Engineer: The target is the putative HNH nuclease YajD from Escherichia coli O6:H1: MAIIPKNYARLESGYREKALKIYPWVCGRCSREFVYSNLRELTVHHIDHDHTNNPEDGSNWELLCLYCHDHEHSKYTEADQYGTTVIAGEDAQKDVGEAKYNPFADLKAMMNKKK

The starting antibody Fv, with its heavy (HC) and light (LC) chains each numbered sequentially: VH: EVQLVESGGGLVQPGGSLRLSCAASGFLVILVWMNWVRQAPGKGLEWVGEIGDEASDGTTHYAESVKGRFTISRDDSKNSLYLQMNSLKTEDTAVYYCAREDNLLVGGRLALAGLDPWGQGTTVTVSS VL: DIVMTQTPLSLSVTPGQPASISCKSSQSLLAYIGVDLLNWVLQKPGQSPQRLIYEASNRASGVPDRFSGSGSGTDFTLKISRVEAEDVGVYYCMQSYDDPTFGQGTKLEIK

Predicted complex (target, then binder):
């Protein structure tokens, strides 16, 4: 893993601050609640996995605890690892139907409409 | 609405100590990088140091001129930033500003937008 | 440390005339995301510093369009197309590529 440049780390603070203003301090998957003293364990996950896509309404962000974020990255890394021929496991293929993300998709639609 | 207010400046003898405070409103200091910048009388701006956000575990960095003598810290419950200055020298005489490293979100793209806001400054005079 | 060098250090301008300030860095300020992390700051007499330009060429909110920033890599310029009395003050370039550092400042005065 390459050392992350400081200016890149400062960019991360930008979307993190904005996401934490929009969403409750609760993991979107396991519902664990966070406060100031453990806030660093609540991470911002880019739903489309593109850290350069940061819509102002927060539609591409969800808050995940470290455990749930790590689990999501493991699923994505396994798919990338198997490359062109891999259909990420049968469960992952059914997850491509986006059932697990429907609550966030609904939230995104509501946020866009409420504007 | 976003605002920074420094306090704690004063007159101190060489070798002495002083703690400056910076109270923030309109944003959370734990979510951003914060900076101290000073300006000696009749001189330009000089960066003093910074403290990173909670994601960076509050990492600190200092200008060589103050390293080992100055310590930056924050109190998350008071949304405040501190500068502890020890072993003060006459060349530390300056107006001290705190400033936030700003990020703007424009068209879905984040920009590293420099320091904004700045506080009004607090004056430190080191004189015998 | 990234050294920032401004020229001139002092500038006396007739109202309505243009002004130009140069800033050079000891290394490239071009960041990973393709932008130069160079800022311009103005300190008016008796006031705190205020943001003017960020990412080399973007005006901060409320900054008049007579101010423009340009340049890339190591060479940057701030231009004021028509200087007004309210533009008096000291202009600093500042890099935010790494630990921030400032140029020496350019004092702008009205003739």
């Amino acid at each position: 893993m390459a050392i992350i440049p400081k200016n890149y780390a400062r960019l991360e603070s930008g979307y993190r601050e904005k996401a934490l203003k929009i969403y409750p301090w609760v993991c979107g998957r396991c519902s664990r609640e966070f406060v100031y003293s453990n806030l660093r364990e609540l991470t911002v996950h880019h739903i489309d996995h593109d850290h350069t896509n940061n819509p102002e309404d927060g539609s591409n962000w969800e808050l995940l605890c470290l455990y749930c974020h790590d689990h999501e990255h493991s699923k994505y890394t396994e798919a990338d690892q198997y490359g062109t021929t891999v259909i990420a496991g049968e469960d992952a293929q059914k997850d491509v139907g986006e059932a697990k993300y429907n609550p966030f998709a609904d939230l995104k639609a509501m946020m866009n409409k409420k504007k | 609405e976003v605002q920074l207010v420094e306090s704690g400046g004063g007159l101190v003898q060489p070798g002495g100590s002083l703690r400056l405070s910076c109270a923030a409103s309109g944003f959370l200091v734990i979510l951003v990088w914060m900076n101290w910048v000073r300006q000696a009388p009749g001189k330009g701006l000089e960066w003093v140091g910074e403290i990173g956000d909670e994601a960076s575990d509050g990492t600190t960095h200092y200008a060589e001129s103050v390293k080992g003598r100055f310590t930056i810290s924050r109190d998350d419950s008071k949304n405040s930033l501190y500068l502890q200055m020890n072993s003060l020298k006459t060349e530390d005489t300056a107006v001290y500003y705190c400033a936030r490293e700003d990020n703007l979100l424009v068209g879905g793209r984040l920009a590293l937008a420099g320091l904004d806001p700045w506080g009004q400054g607090t004056t430190v005079t080191v004189s015998s | 440390d990234i050294v920032m060098t401004q020229t001139p250090l002092s500038l006396s301008v007739t109202p309505g005339q243009p002004a130009s300030i140069s800033c050079k860095s000891s290394q490239s300020l071009l960041a990973y995301i393709g932008v130069d992390l160079l800022n311009w700051v103005l300190q008016k007499p008796g006031q705190s510093p205020q943001r003017l330009i960020y990412e080399a060429s973007n005006r901060a909110s409320g900054v008049p369009d007579r101010f423009s920033g340009s340049g890339s890599g190591t060479d940057f310029t701030l231009k004021i197309s028509r200087v007004e009395a309210e533009d008096v003050g000291v202009y600093y370039c500042m890099q935010s590529y790494d630990d921030p550092t400032f140029g020496q400042g350019t004092k702008l005065e009205i003739k």

Analyst: All structures and outcomes here are computed predictions, not measurements.

Engineer: What do HC Leu31→Asn, Leu105→Lys and Gly108→Leu do?

Analyst: Predicted binding is far weaker. In the parent, HC Leu31 in CDR-H1 rests against target Glu17 and Leu20. In CDR-H3, HC Leu105 meets target Lys18, Asn54, Glu56 and Trp61, and HC Gly108 pairs backbones with target Asn54. The variant has no reliable pose, so lost hydrophobic packing is only a plausible cause.

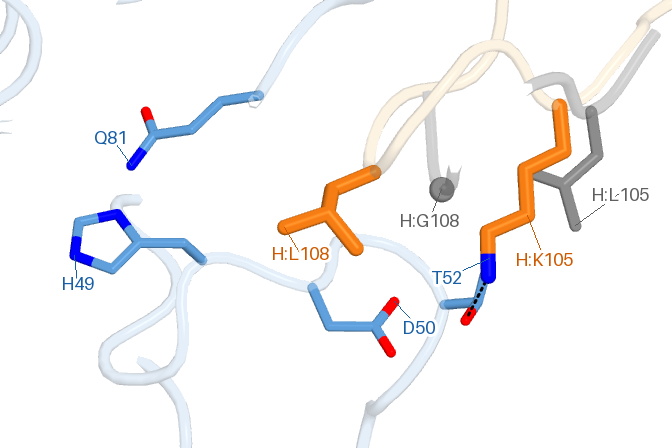
HC Leu105→Lys and Gly108→Leu, with old side chains gray, new ones orange, and target His49, Asp50, Thr52 and Gln81 blue. Each close-up shows one of several predicted models, with close polar atoms joined by dashes; the text counts only contacts that most of the models share.

Engineer: And HC Gly108→His with LC Ser96→Thr?

Analyst: A predicted loss. HC His108 keeps the backbone bond and adds contacts with target Asn53 and Pro55, but LC Thr96 in CDR-L3 loses serine's backbone hydrogen bond to target Arg10. Either substitution could be responsible.

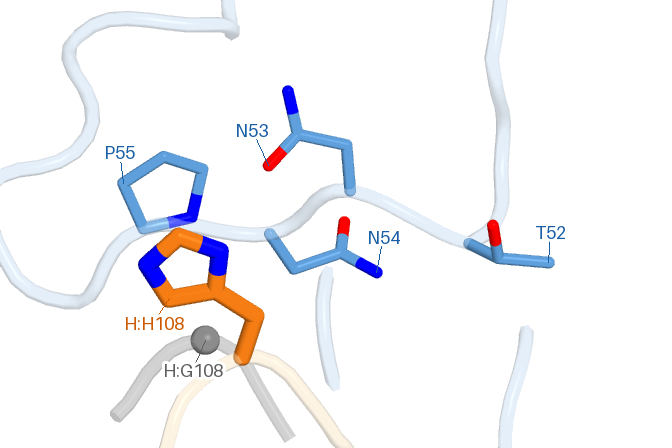
HC Gly108→His beside target Asn53, Asn54 and Pro55.

Engineer: What about HC Asn103→Phe and Val106→Ile in CDR-H3?

Analyst: Predicted binding is essentially unchanged, so the parent stays. HC Phe103 keeps contact with target Gly14 and Lys18 and reaches Arg10 and Leu11, while HC Ile106 loses a faint touch on target Glu56. Reduced packing by HC Leu105 may offset the additions.

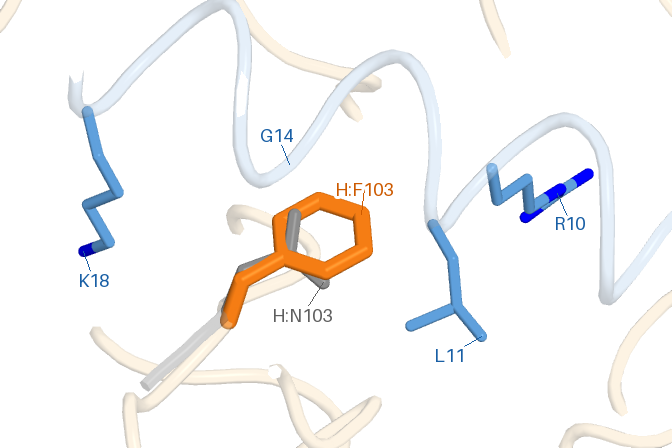
HC Asn103→Phe with target Arg10, Leu11, Gly14 and Lys18.

Engineer: How do HC Phe27→Thr, HC Asn103→Ser and LC Tyr32→Phe fare?

Analyst: They bring a large predicted gain, and this design becomes the parent. HC Thr27 in CDR-H1 hydrogen-bonds to target Glu17, which phenylalanine only grazes. HC Ser103 adds a hydrogen bond to target Lys18. LC Phe32 in CDR-L1 extends its packing from target Tyr8 to Asn7 and Leu11, and HC Arg100 gains a salt bridge to target Glu17. Small hydroxyl groups plausibly suit the helix's charged residues, but the credit belongs to the combination.

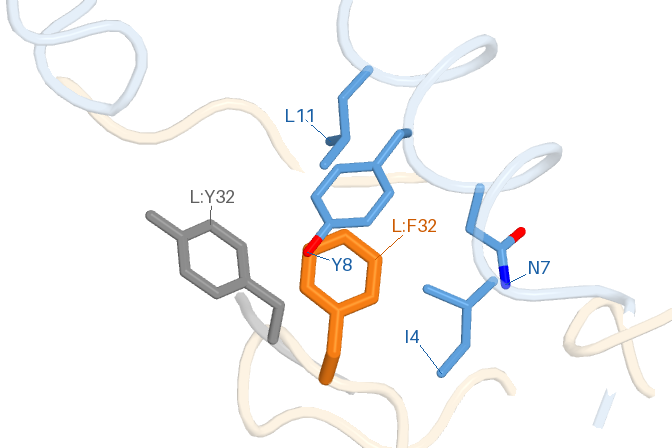
LC Tyr32→Phe among target Ile4, Asn7, Tyr8 and Leu11.

Engineer: What follows from HC Gly107→Arg and LC Asp98→Ile?

Analyst: Weaker predicted binding. HC Arg107 loses glycine's marginal contact with target Glu56, and LC Ile98 only brushes target Ile3 and Lys6. The pose shifts, bringing HC Arg100 near the likewise positive target Lys21. Removing an acid near target Lys6 and Arg10 may contribute.

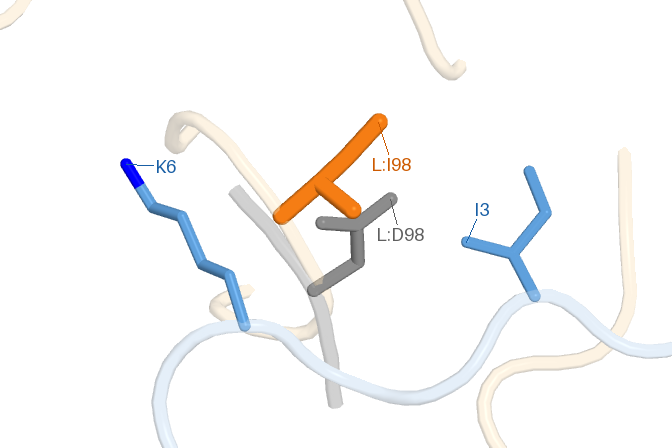
LC Asp98→Ile near target Ile3 and Lys6.

Engineer: And HC Leu105→Phe, HC Leu110→Pro and LC Phe32→Tyr?

Analyst: The predicted loss is large, with no dependable placement of the antibody. In the parent, HC Leu110 lies along target Leu11, Gly14, Tyr15 and Lys18. Proline could shrink that contact and distort CDR-H3, though its effect is not isolated.

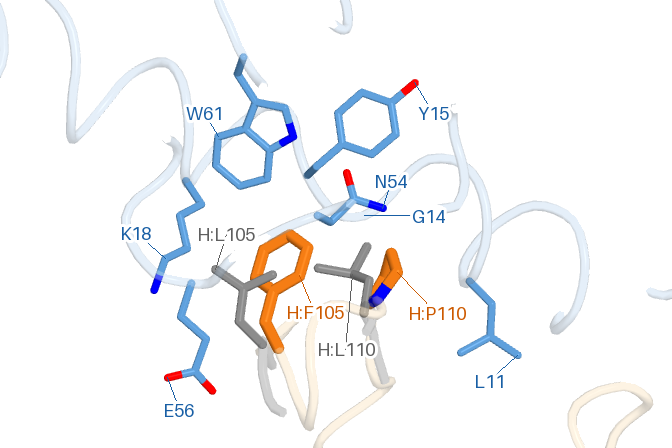
HC Leu105→Phe and Leu110→Pro with target Leu11, Tyr15, Lys18 and Trp61.

Engineer: What does HC Ser56→Arg do in CDR-H2?

Analyst: Predicted binding is stronger, and the substitution is carried forward. Serine has no stable partner, whereas arginine forms a salt bridge with target Glu12 and a hydrogen bond with Ser13. HC Trp33 also gains a bond to target Ser13. Arginine's reach and charge probably outweigh the contacts lost elsewhere.

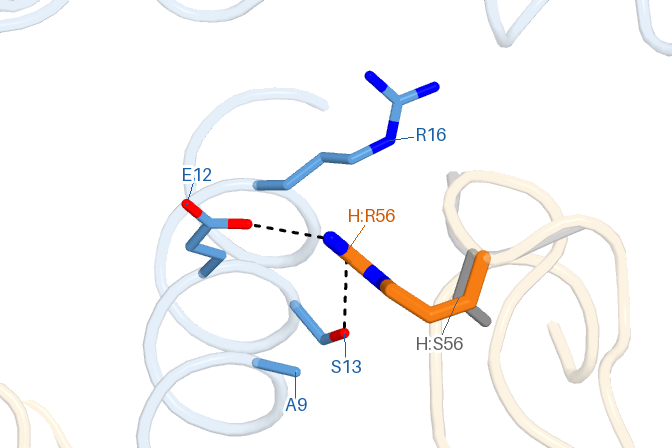
HC Ser56→Arg beside target Ala9, Glu12, Ser13 and Arg16.

Engineer: How about HC Leu31→Ile with Ser103→Phe?

Analyst: That gives a predicted loss. HC Ile31 keeps leucine's partners, and HC Phe103 adds packing against target Arg10 and Gly14. However, HC Arg56 loses its bond to target Ser13 and HC Leu110 leaves target Lys18, suggesting a disturbed fit.

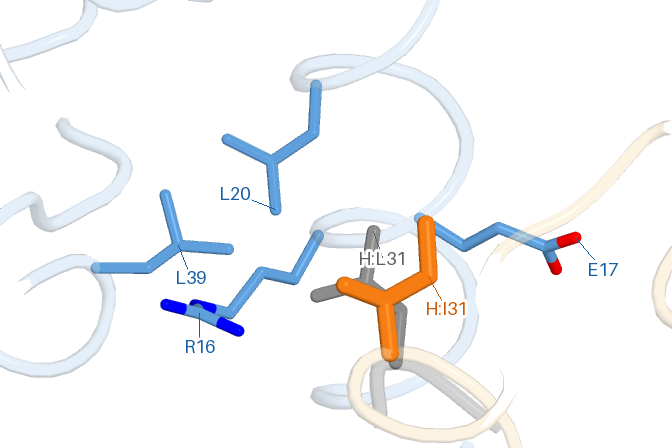
HC Leu31→Ile near target Glu17 and Leu20.

Engineer: And HC Leu31→Lys, HC Val32→Asn and LC Tyr97→Asp?

Analyst: Predicted binding is much weaker, and the pose is too uncertain to interpret. In the parent, both HC residues lean on target Glu17, and the backbone of LC Tyr97 bonds to target Asn7. CDR-H1 may need nonpolar packing here, even beside an acid.

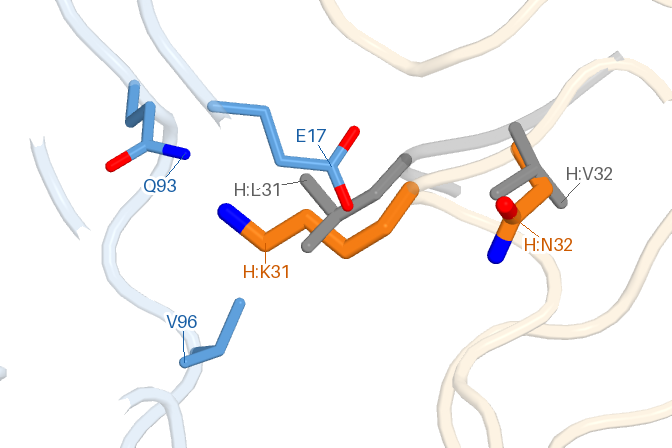
HC Leu31→Lys and Val32→Asn with target Glu17, Gln93 and Val96.

Engineer: What happens with HC Val32→Asn, Asp53→Asn and Ala55→Phe?

Analyst: A large predicted loss, with no trustworthy pose. In the parent's CDR-H2, HC Asp53 hydrogen-bonds to target Ser13 and HC Ala55 sits against target Arg16. Disturbing these contacts, or that of HC Val32, could explain it.

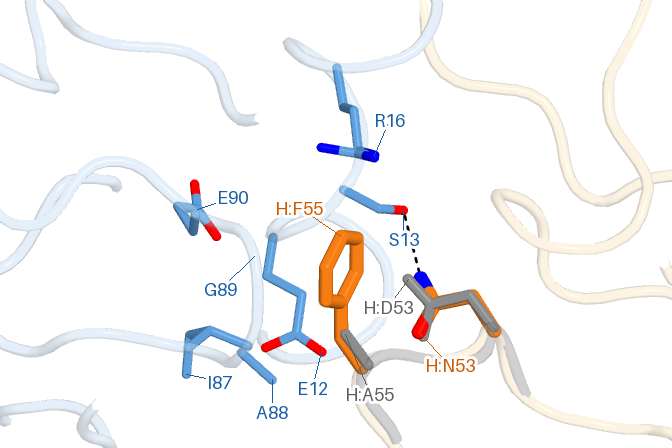
HC Ala55→Phe and Asp53→Asn with target Glu12, Ser13 and Arg16.

Engineer: What about HC Glu54→Asp, HC Arg56→Glu and LC Tyr97→Leu?

Analyst: Predicted binding holds about level, and the parent stays. HC Asp54 preserves the salt bridges to target Arg16 and Arg40. HC Glu56 trades arginine's bonds for packing against target Ala9, and LC Leu97 trades the bond to target Asn7 for contact with Ile3. A new salt bridge from HC Glu101 to target Arg10 may help compensate.

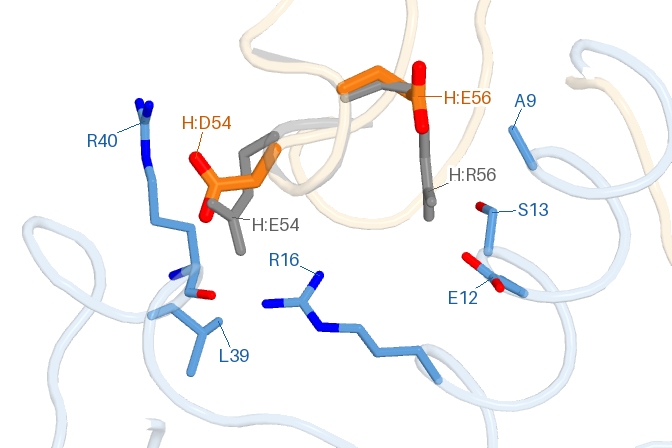
HC Glu54→Asp and Arg56→Glu near target Ala9, Glu12, Arg16 and Arg40.

Engineer: And HC Trp33→Phe, HC Ser103→Phe and LC Phe32→Tyr?

Analyst: Binding is predicted to weaken. HC Phe33 in CDR-H1 lacks tryptophan's ring NH, and loses the hydrogen bond to target Ser13 along with packing against Lys6 and Ala9. HC Phe103 adds packing and LC Tyr32 bonds to target His51, apparently without making up the difference.

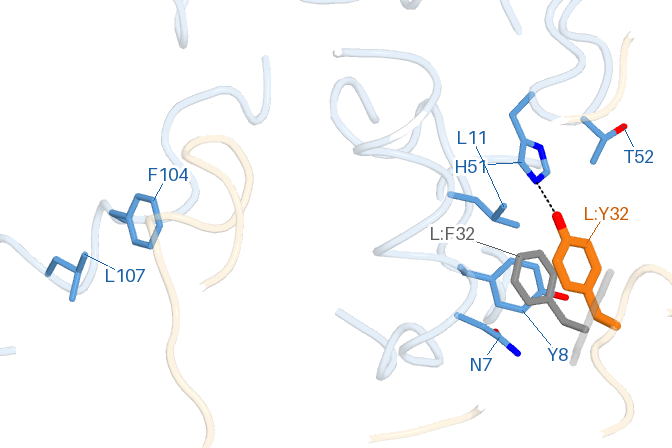
LC Phe32→Tyr with target Tyr8, Leu11, His51 and Thr52.

Engineer: How do HC Glu101→Asp, HC Leu112→Asp and LC Ala31→Ser turn out?

Analyst: Far weaker predicted binding, without a credible pose. In the parent's CDR-H3, HC Glu101 touches target Arg10 and HC Leu112 covers target Asn7, Arg10 and Leu11, while LC Ala31 hardly participates. Burying a charge in leucine's place is a likely but unproven cause.

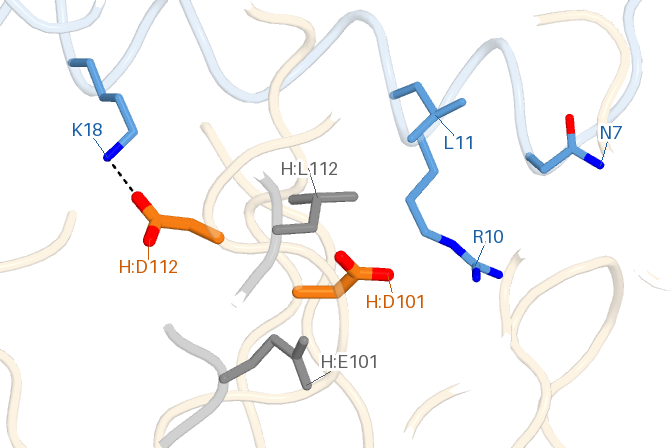
HC Leu112→Asp and Glu101→Asp with target Asn7, Arg10, Leu11 and Lys18.

Engineer: What does HC Ser103→Phe do alone?

Analyst: It produces a predicted loss. The backbone bond to target Lys18 survives and the ring meets target Arg10 and Gly14, but HC Leu105 leaves target Trp61 and HC Leu110 leaves target Lys18. The ring may unsettle its neighbors. Its earlier neutral showing is against asparagine and alongside another substitution, so serine may suit this spot better than either.

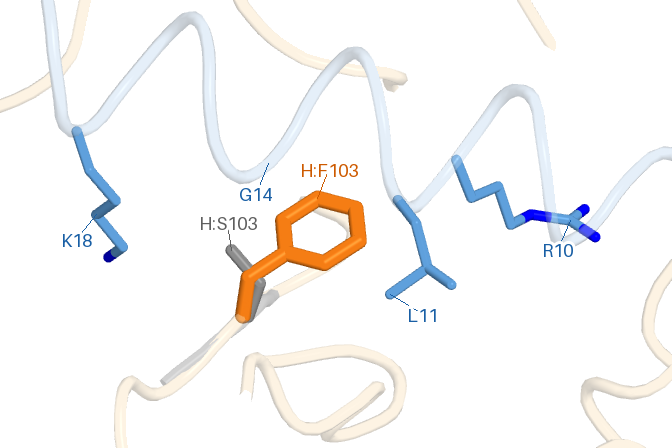
HC Ser103→Phe beside target Arg10, Leu11, Gly14 and Lys18.

Engineer: And HC Asp57→Gln with Arg109→Gln?

Analyst: A slight predicted gain makes this the parent. Both old residues only skim the target. HC Gln57 in CDR-H2 now rests against target Arg40, and HC Gln109 in CDR-H3 hydrogen-bonds to the backbone of target Thr52, as an amide readily can. HC Ser103 regains its extra bond to target Lys18, but HC Glu54 loses its salt bridge to target Arg40, perhaps limiting the benefit.

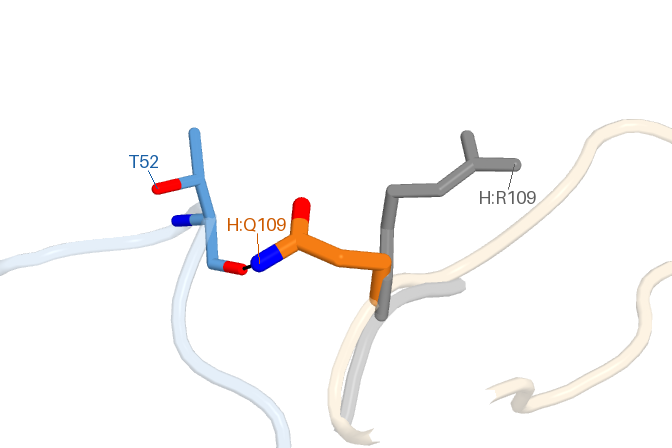
HC Arg109→Gln beside target Thr52.

Engineer: What about HC Ala55→Arg?

Analyst: There is no appreciable predicted change, so alanine stays. Arginine keeps the packing against target Arg16 and adds a salt bridge to target Glu12, but repulsion from that same Arg16 may cancel the advantage.

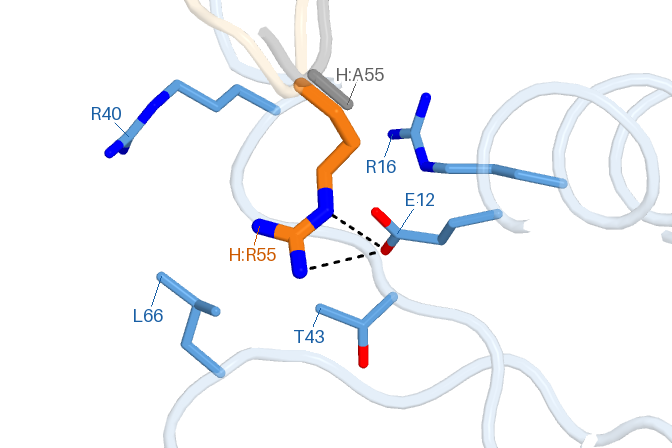
HC Ala55→Arg near target Glu12, Arg16 and Arg40.

Engineer: Which design is best overall?

Analyst: The one combining HC Phe27→Thr, Ser56→Arg, Asp57→Gln, Asn103→Ser and Arg109→Gln with LC Tyr32→Phe. Its predicted binding is far stronger than the starting design's, with moderate confidence in the interface.

Its sequence is: VH: EVQLVESGGGLVQPGGSLRLSCAASGTLVILVWMNWVRQAPGKGLEWVGEIGDEARQGTTHYAESVKGRFTISRDDSKNSLYLQMNSLKTEDTAVYYCAREDSLLVGGQLALAGLDPWGQGTTVTVSS VL: DIVMTQTPLSLSVTPGQPASISCKSSQSLLAFIGVDLLNWVLQKPGQSPQRLIYEASNRASGVPDRFSGSGSGTDFTLKISRVEAEDVGVYYCMQSYDDPTFGQGTKLEIK

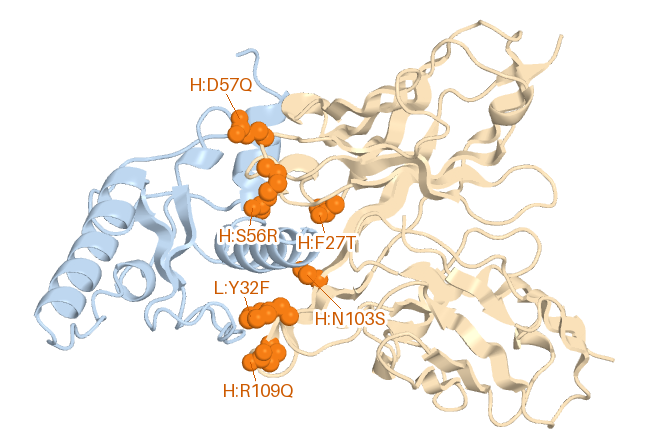
The whole complex, with the target pale blue, the binder pale orange and side chains that differ from the start as orange spheres.

Engineer: What does this target want from a binder?

Analyst: The predictions favor nonpolar packing along the target helix from Lys6 to Leu20 and on nearby Trp61, supplied by HC Leu31, Val32, Trp33, Leu105, Leu110 and Leu112. Polar partners surround it: HC Glu50 and LC Asp98 and Asp99 face target Lys6, while HC Asp53 bonds to target Ser13.

Single substitutions support a small serine at HC 103 and a long arginine at HC 56, though glutamate at HC 56 is tolerated in one combination. HC Thr27, LC Phe32 and the glutamines at HC 57 and 109 are favored only as parts of groups.

The predictions argue against phenylalanine in place of HC Ser103 and, from combined substitutions only, against polar residues, charges or proline at the nonpolar positions. An added contact seems to help only when the surrounding packing largely survives.